Student: What is the target?

Tutor: A DUF2750 domain-containing protein from Streptomyces, or possibly one domain of it. The site spans helices, strands and loops, mixing hydrophobic and charged side chains.

Student: The target sequence is: MGEAEAARAYGRYPELLPEFVRDARGEDGRQVVVLRWEESQELARLSLSRFPAWNSVSLDWSAVPPVESVEWDDGAGFAAVLRRYGAGADAVVVFWGDLSVPTVVMPVDVAVRRAAELWDVGPEFWTYPLDGDVLVEARWGSPVVVGRIPSDPAQAPAPVP

The starting nanobody is: QVQLQESGGGLVQAGGSLRLSCTTSGFTSSKPIISWFRQAPGEEREFVGAILVIVGRTDYADSVEGRFTISRDNAKNTFYLQMNSLKTEDTAVYYCARPRELEFGSRDPADYGVWGQGTQVTVSS

Co-folded model of the target and the binder:
Amino acid sequence: MGEAEAARAYGRYPELLPEFVRDARGEDGRQVVVLRWEESQELARLSLSRFPAWNSVSLDWSAVPPVESVEWDDGAGFAAVLRRYGAGADAVVVFWGDLSVPTVVMPVDVAVRRAAELWDVGPEFWTYPLDGDVLVEARWGSPVVVGRIPSDPAQAPAPVP
Amino acid sequence: QVQLQESGGGLVQAGGSLRLSCTTSGFTSSKPIISWFRQAPGEEREFVGAILVIVGRTDYADSVEGRFTISRDNAKNTFYLQMNSLKTEDTAVYYCARPRELEFGSRDPADYGVWGQGTQVTVSS
Repeated sequence: MGEAEAARAYGRYPELLPEFVRDARGEDGRQVVVLRWEESQELARLSLSRFPAWNSVSLDWSAVPPVESVEWDDGAGFAAVLRRYGAGADAVVVFWGDLSVPTVVMPVDVAVRRAAELWDVGPEFWTYPLDGDVLVEARWGSPVVVGRIPSDPAQAPAPVP
Repeated sequence: QVQLQESGGGLVQAGGSLRLSCTTSGFTSSKPIISWFRQAPGEEREFVGAILVIVGRTDYADSVEGRFTISRDNAKNTFYLQMNSLKTEDTAVYYCARPRELEFGSRDPADYGVWGQGTQVTVSS
């Protein structure tokens, strides 16, 4: 998918965001910032986009071995990971596997409290604690994975022999 | 401890320009929002504008939109308020502030937990 097509597809269905996000007057919702395409791409270049990937929703963890894997237990494992790796950050960025759901920024403590609702949006998402050096992957049916953000931008994967 | 310090105020003729600076000091350099407020004599603090630092998104009060611009110095923990086409009604003490919570563009001074000391701007006719 080209960048122009991705930009048009991005964020088309903000109604797929969790209810607490869509409740913009609520205590938690008022603290969530929904990002424009260009803003999301800027943050992705510092984080998600640095990881080698097999496709648009599958990172290549064999190329960048995880620093930690934690079992997802109704969101508790994800919450525990965010508390540990987000302790020095004011906020996290949430990138969804579904491009039609816009990227959001929220306080670390909101993401921790609402972990189950983030999980329900779709089968995969990634969180980036701001100014940190890790990315956290959440995926249905898999452990929560923590990876250290590579220094170099990701390259297209080579064909497997 | 986080502290904010404004500078750059002074006397300027109507139609002129002035640039204010807000320098942050403390342990948290990645705080995502900085806002500017102003207070004329006998009035309450009034929202001027805000910047969402991580992506550079700005929000302005209607009274200053198109005339004022908020920006960040990439090399420093410094934020600027560029004020152009100044009017006598822009005369006020200008403050930079950080919100208590991650709430972009709040007009309510009570939502802000860290304030600078203020810098006086006086626009003469």

How should I read the results?

Tutor: Every structure and outcome here is a computational prediction, with no experimental check. Numbering is sequential along each chain, not an antibody scheme. Mutations are always in the binder, and each design is compared with the parent, the best so far.

Student: What does Ser30→Lys/Arg57→Thr do?

Tutor: It scores far below the parent. Binder Ser30, in CDR1, only grazes the target, but Arg57, in CDR2, hydrogen-bonds to target Val34's backbone and forms a salt bridge with Glu39, despite nearby Arg36. Threonine probably cannot replace those bonds, though the design has no reliable pose to inspect.

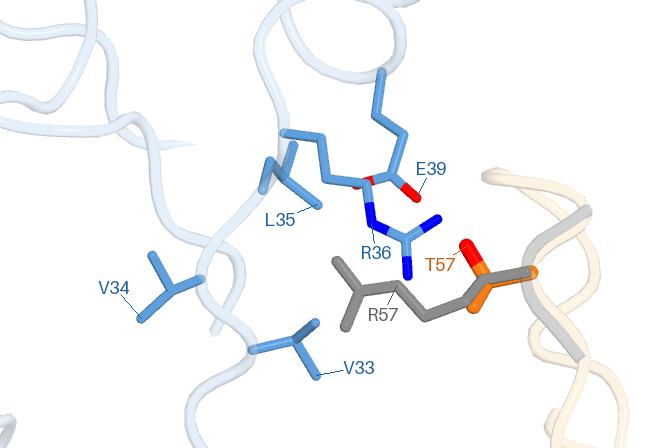
Arg57→Thr overlaid on the parent's pose near target Val34 and Glu39, with the old side chain gray, the new orange and target residues blue. Dashes in these pictures mark polar contacts in a single prediction; the text goes by what most predictions agree on, which may be fewer bonds.

Student: And Ile54→Leu/Val55→Ile/Glu101→Arg?

Tutor: That is expected to hurt. In the parent, CDR2's Ile54 and Val55 rest against target Leu43, and CDR3's Glu101 against target Gln31. The model cannot place this design confidently, so the cause is unclear.

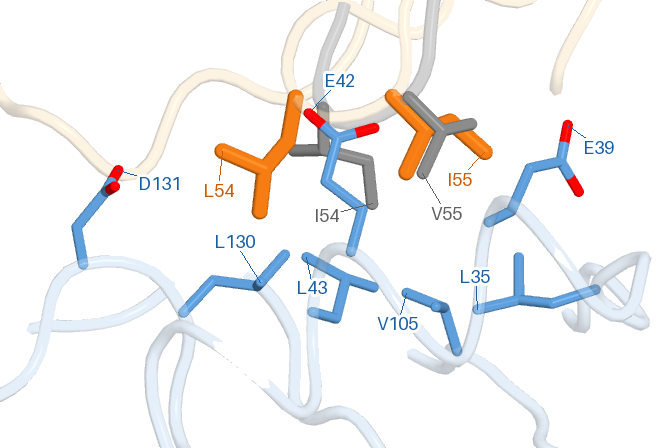
Ile54→Leu/Val55→Ile near target Glu39, Leu43 and Leu130.

Student: What about Arg57→Ser/Glu101→Ser?

Tutor: Binding is far less likely, by the model, and no clear pose emerges. Serine lacks the length and charge to pair with target Glu39, a plausible cause, although both mutations could contribute.

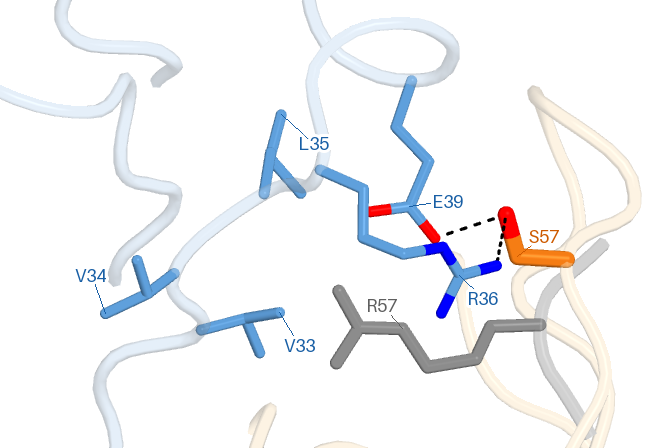
Arg57→Ser near target Val34, Arg36 and Glu39.

Student: Leu52→Ser/Arg57→Lys?

Tutor: It scores far below the parent, with an uncertain pose. Lysine keeps the charge but lacks arginine's branched hydrogen-bonding group, while serine removes the hydrophobic side chain that touches target Val33. Either loss might matter.

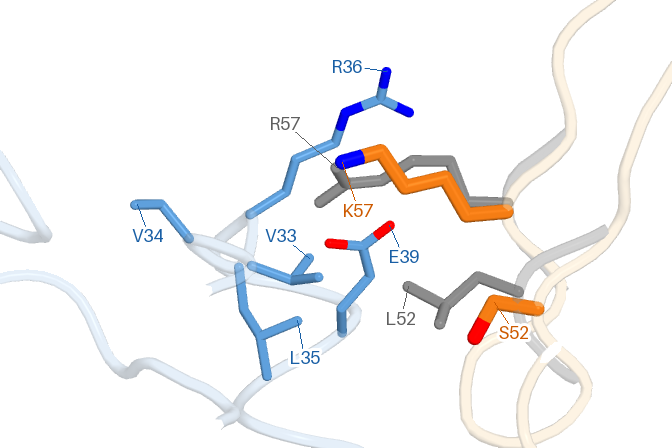
Leu52→Ser/Arg57→Lys overlaid on the parent's pose near target Val33 and Glu39.

Student: How does Ile34→Leu/Glu103→Arg/Pro109→Glu fare?

Tutor: It scores about level, so the parent stays. Binder positions 34 and 109 make no lasting contact. Arg103 lies against target Arg30 as the glutamate does, despite the like charges.

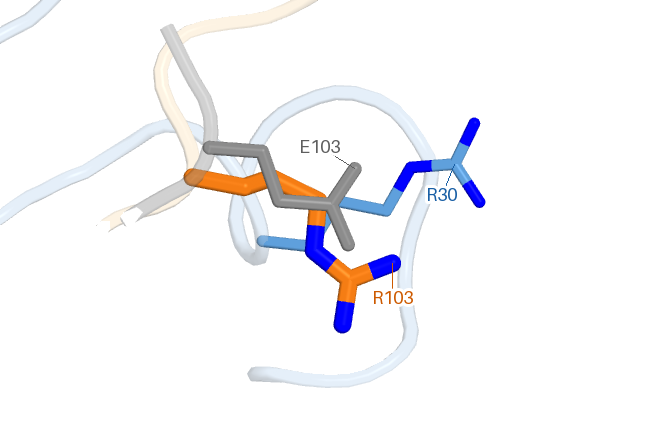
Glu103→Arg beside target Arg30.

Student: And Lys31→Tyr/Ile54→Tyr?

Tutor: This pair is expected to hurt. Binder Lys31 only brushes target Asp90, whereas Ile54 fits against target Leu43 and Leu130. Tyrosine may suit that patch poorly, but there is no dependable pose to show it.

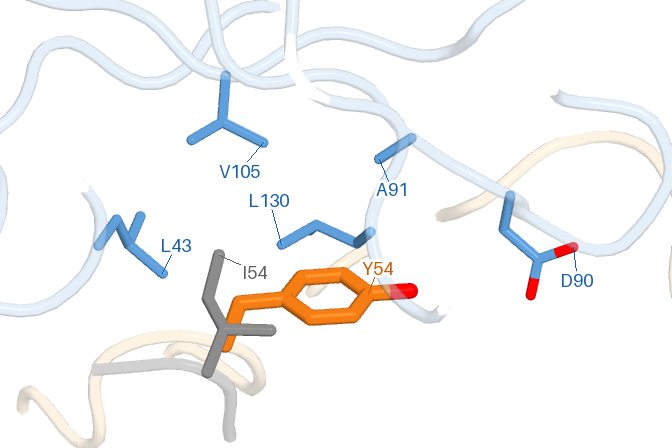
Ile54→Tyr near target Leu43, Val105 and Leu130.

Student: What about Pro32→Ser/Leu102→Phe?

Tutor: It scores far above the parent and replaces it. Binder Pro32 simply rests on target Asp90, while Ser32 makes a backbone hydrogen bond to it. In CDR3, Leu102 touches target Pro107, while Phe102 also covers Val33, Ala91 and Val105. The broad ring seems to suit this hydrophobic surface, though this design cannot separate the two mutations.

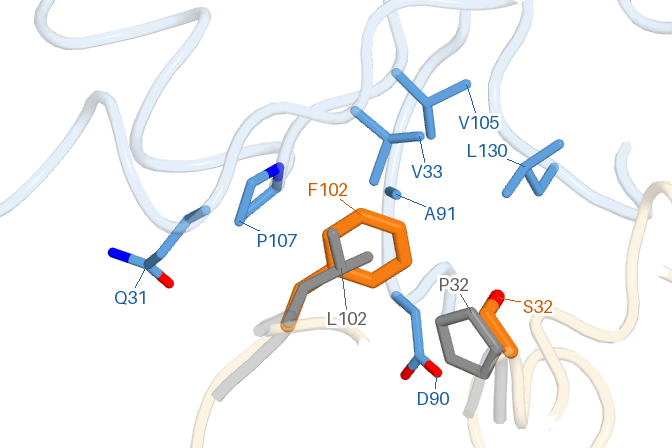
Pro32→Ser/Leu102→Phe near target Val33, Asp90, Val105 and Pro107.

Student: Val55→Ile/Glu101→Arg/Glu103→Arg?

Tutor: The model finds it less likely to bind. Binder Ile55 keeps valine's contacts, but Arg101 approaches target Arg113. Position 103 trades its salt bridge to target Arg30 for one to Glu27, leaving a positive charge beside Arg30. Repulsion may be the cost.

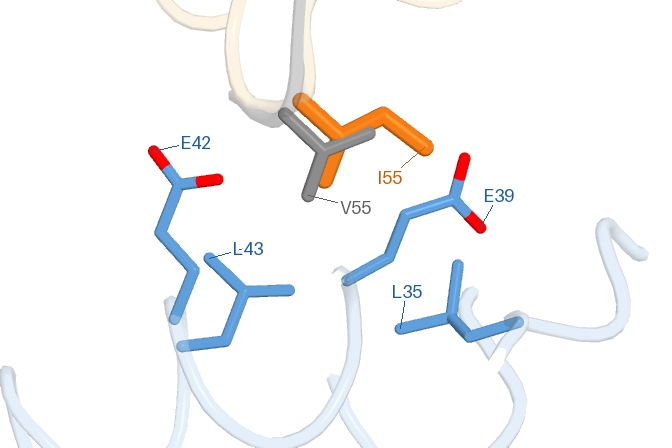
Val55→Ile near target Glu39 and Leu43.

Student: What does Ser32→Arg/Ile54→Trp do?

Tutor: It scores about the same and is not kept. Binder Arg32 forms a salt bridge with target Asp90, and Trp54 spreads over the hydrophobic surface. However, the pose shifts and Phe102 loses target Ala91 and Val105, so gains and losses may cancel.

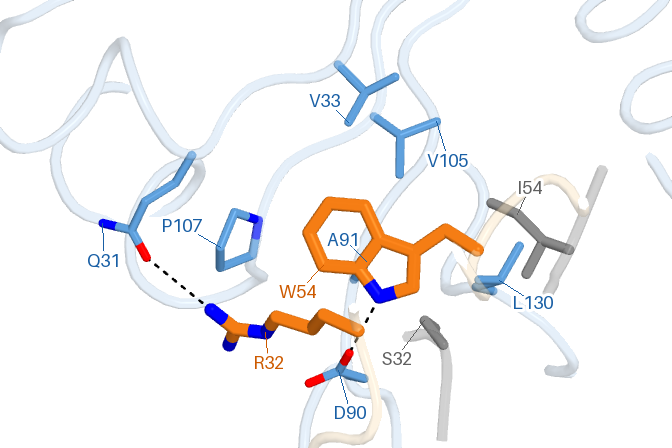
Ser32→Arg/Ile54→Trp near target Asp90, Ala91 and Val105.

Student: And Ile34→Met/Phe102→Leu/Glu103→Arg?

Tutor: That is expected to hurt badly. Binder Met34 makes no steady contact, Leu102 loses target Ala91 while gaining Met106, and Arg103 turns the salt bridge with target Arg30 into a like-charge encounter. Binder Leu52 also leaves target Val33. Losing both ring and salt bridge probably matters.

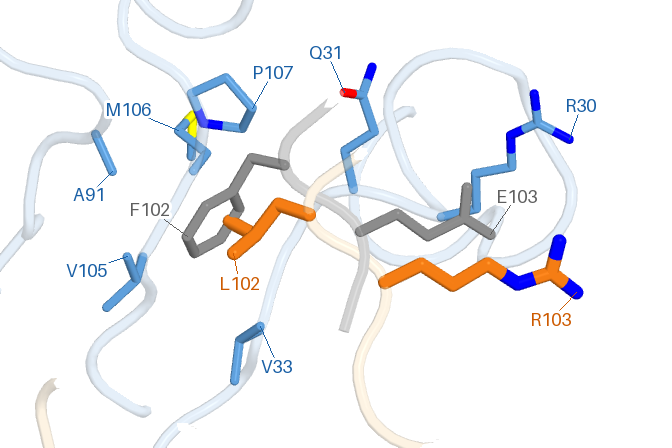
Phe102→Leu/Glu103→Arg near target Arg30, Ala91 and Pro107.

Student: Ser32→Arg/Phe102→Tyr/Glu103→Asn?

Tutor: It scores far below the parent. Binder Arg32 pairs with target Asp90, but Tyr102 loses target Val33, and Asn103 hardly reaches target Arg30. A hydroxyl may be unwelcome on the hydrophobic patch, and the lost salt bridge could add to that.

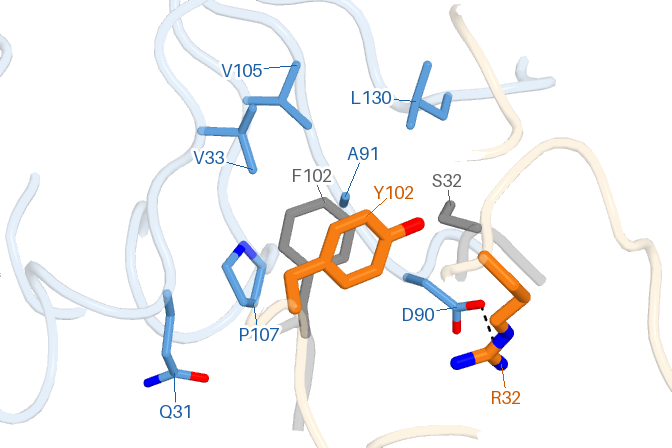
Ser32→Arg/Phe102→Tyr near target Val33, Asp90 and Val105.

Student: How about Ser30→Lys/Lys31→His/Arg57→Tyr?

Tutor: By the model, it is far less likely to bind, and its placement is unresolved. Binder positions 30 and 31 only skim the target in the parent, so suspicion falls on losing Arg57's bonds, although no design mutates that residue alone.

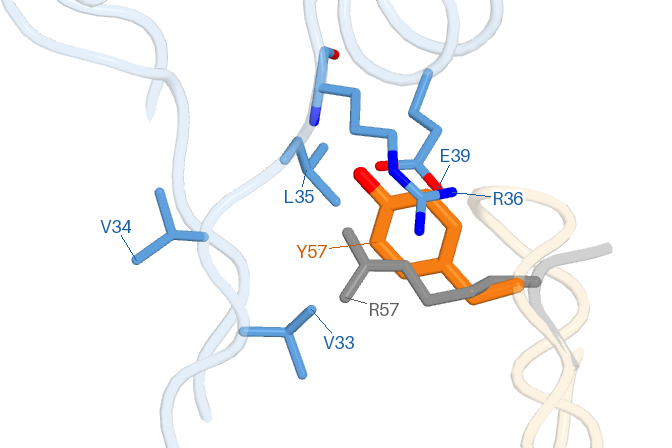
Arg57→Tyr overlaid on the parent's pose near target Val34 and Glu39.

Student: And Val55→Ile/Glu101→Arg/Glu103→His?

Tutor: This is expected to help, and it becomes the parent. Binder Ile55 still touches target Glu39 and Leu43. Where Glu101 grazes target Gln31, Arg101 hydrogen-bonds to it and forms a salt bridge with target Asp109, despite nearby Arg113. Binder His103 rests on target Arg30 and Gln31. Only position 103 differs from Val55→Ile/Glu101→Arg/Glu103→Arg, so histidine is preferred to arginine here, perhaps because it is mostly uncharged.

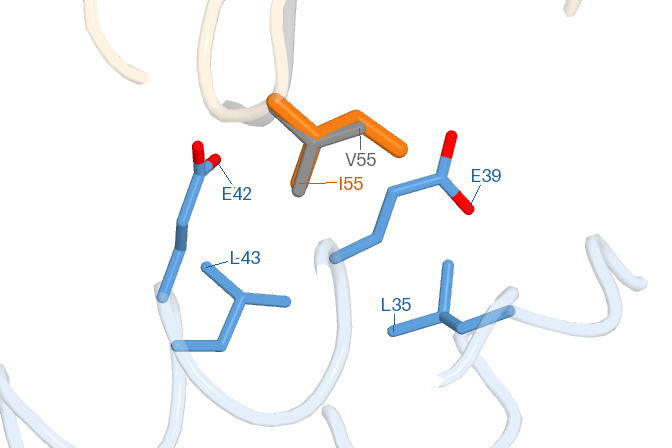
Val55→Ile near target Leu35, Glu39 and Leu43.

Student: Ile55→Leu/Arg101→Leu?

Tutor: It scores below the parent. Binder Leu55 exchanges target Leu43 for Leu35, and Leu101 gives up the bonds to target Gln31 and Asp109. Binder Phe102 also loses some packing. A new salt bridge from Lys31 to target Asp90 apparently does not compensate.

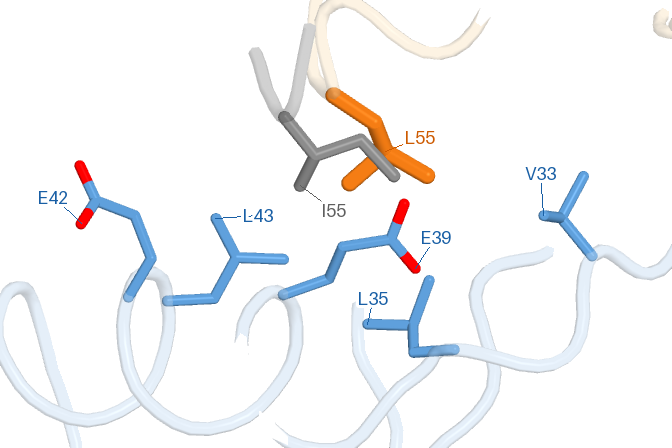
Ile55→Leu near target Leu35, Glu39 and Leu43.

Student: What about Lys31→Ile/Leu52→Phe/Arg101→Gly?

Tutor: Those mutations are expected to hurt. Binder Phe52 adds contact with target Val105, but Ile31 loses this parent's salt bridge to target Asp131, and Gly101 loses the one to target Asp109. The polar losses seem to outweigh the added packing.

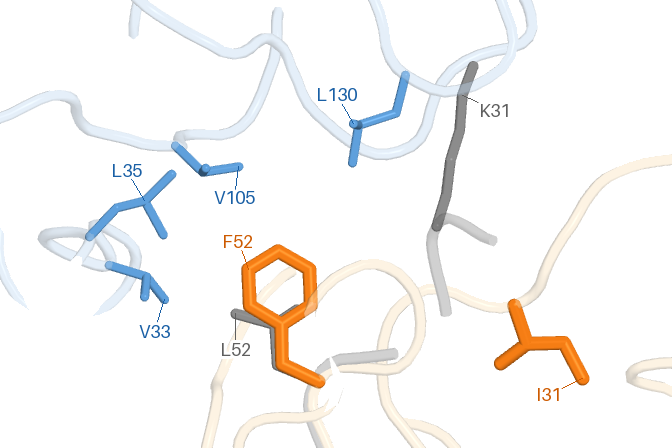
Lys31→Ile/Leu52→Phe near target Val33, Val105 and Leu130, with the parent overlaid on the new pose.

Student: Ser32→Phe/Ile55→Glu/His103→Asn?

Tutor: It scores far below the parent, without a trustworthy pose. Binder Glu55 would put a negative charge against target Glu39 and Leu43, a likely mismatch. Extra bulk at binder position 32, or losing His103's packing, could also contribute.

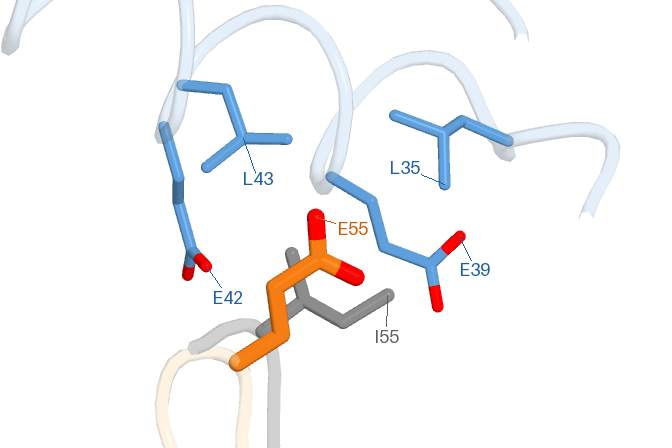
Ile55→Glu overlaid on the parent's pose near target Glu39 and Leu43.

Student: How does Ser29→Gly/Ile54→Val fare?

Tutor: It is more likely to bind, by the model, and becomes the parent. Binder position 29 has no steady contact either way, and Val54 still touches target Leu43 and Leu130. Yet binder Ser30, Ser32 and the backbone of Lys31 gain hydrogen bonds to target Asp90. Glycine's flexibility or valine's smaller size may let CDR1 settle there.

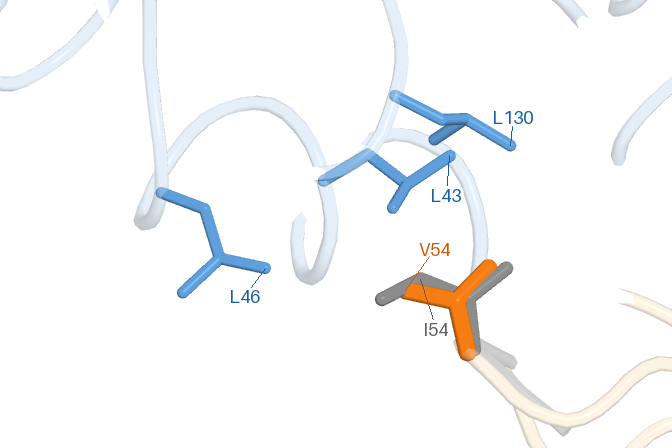
Ile54→Val near target Leu43, Leu46 and Leu130.

Student: And Val54→Trp/Ile55→Leu/Phe104→Glu?

Tutor: That is expected to hurt greatly, and no convincing pose results. Binder Phe104 lies on target Val33, where glutamate would be a poor substitute. Trp54 appears in an earlier design that scores level, so its bulk alone is a doubtful explanation.

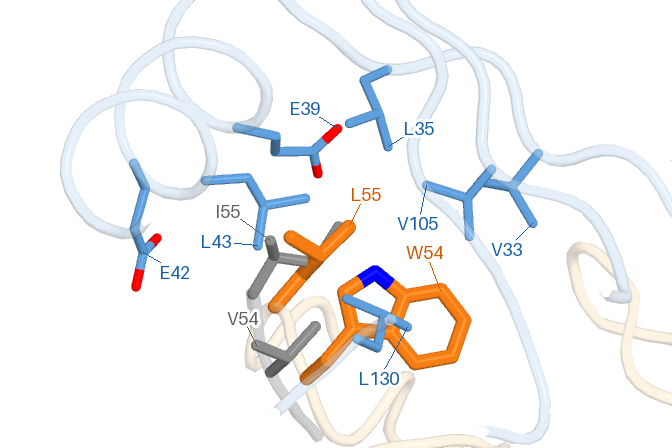
Val54→Trp/Ile55→Leu near target Glu39, Leu43 and Leu130.

Student: Which design is best overall?

Tutor: The one carrying Ser29→Gly/Pro32→Ser/Ile54→Val/Val55→Ile/Glu101→Arg/Leu102→Phe/Glu103→His. It scores far above the start, with a confidently predicted interface.

Its sequence is: QVQLQESGGGLVQAGGSLRLSCTTSGFTGSKSIISWFRQAPGEEREFVGAILVVIGRTDYADSVEGRFTISRDNAKNTFYLQMNSLKTEDTAVYYCARPRRFHFGSRDPADYGVWGQGTQVTVSS

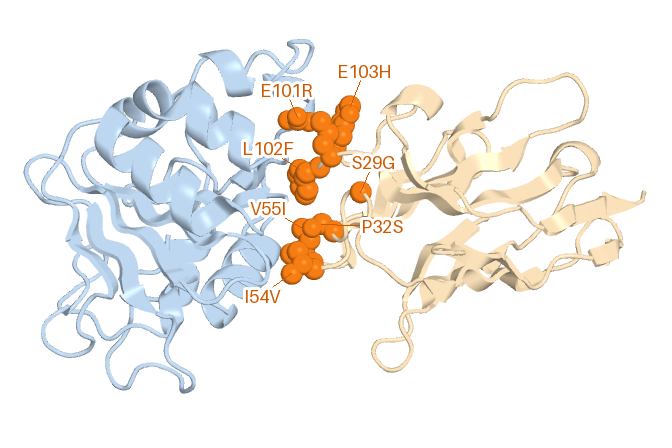
The final complex, with the target pale blue, the binder pale orange and side chains that differ from the start as orange spheres.

Student: So what does this target want from a binder?

Tutor: The predictions favor a hydrophobic center: Phe102 over target Val33, Ala91 and Val105 through Pro107, with Leu52 and Phe104 also on target Val33. Branched aliphatic residues at binder positions 54 and 55 cover target Leu43.

Around it, they favor Arg57 for target Val34 and Glu39, Arg101 for target Gln31 and Asp109, His103 beside target Arg30, and CDR1 serines that hydrogen-bond to target Asp90.

They argue against replacing Arg57 or Phe102, putting acids at 55 or 104, and combining Arg103 with Arg101, though most of these warnings rest on designs with several mutations at once.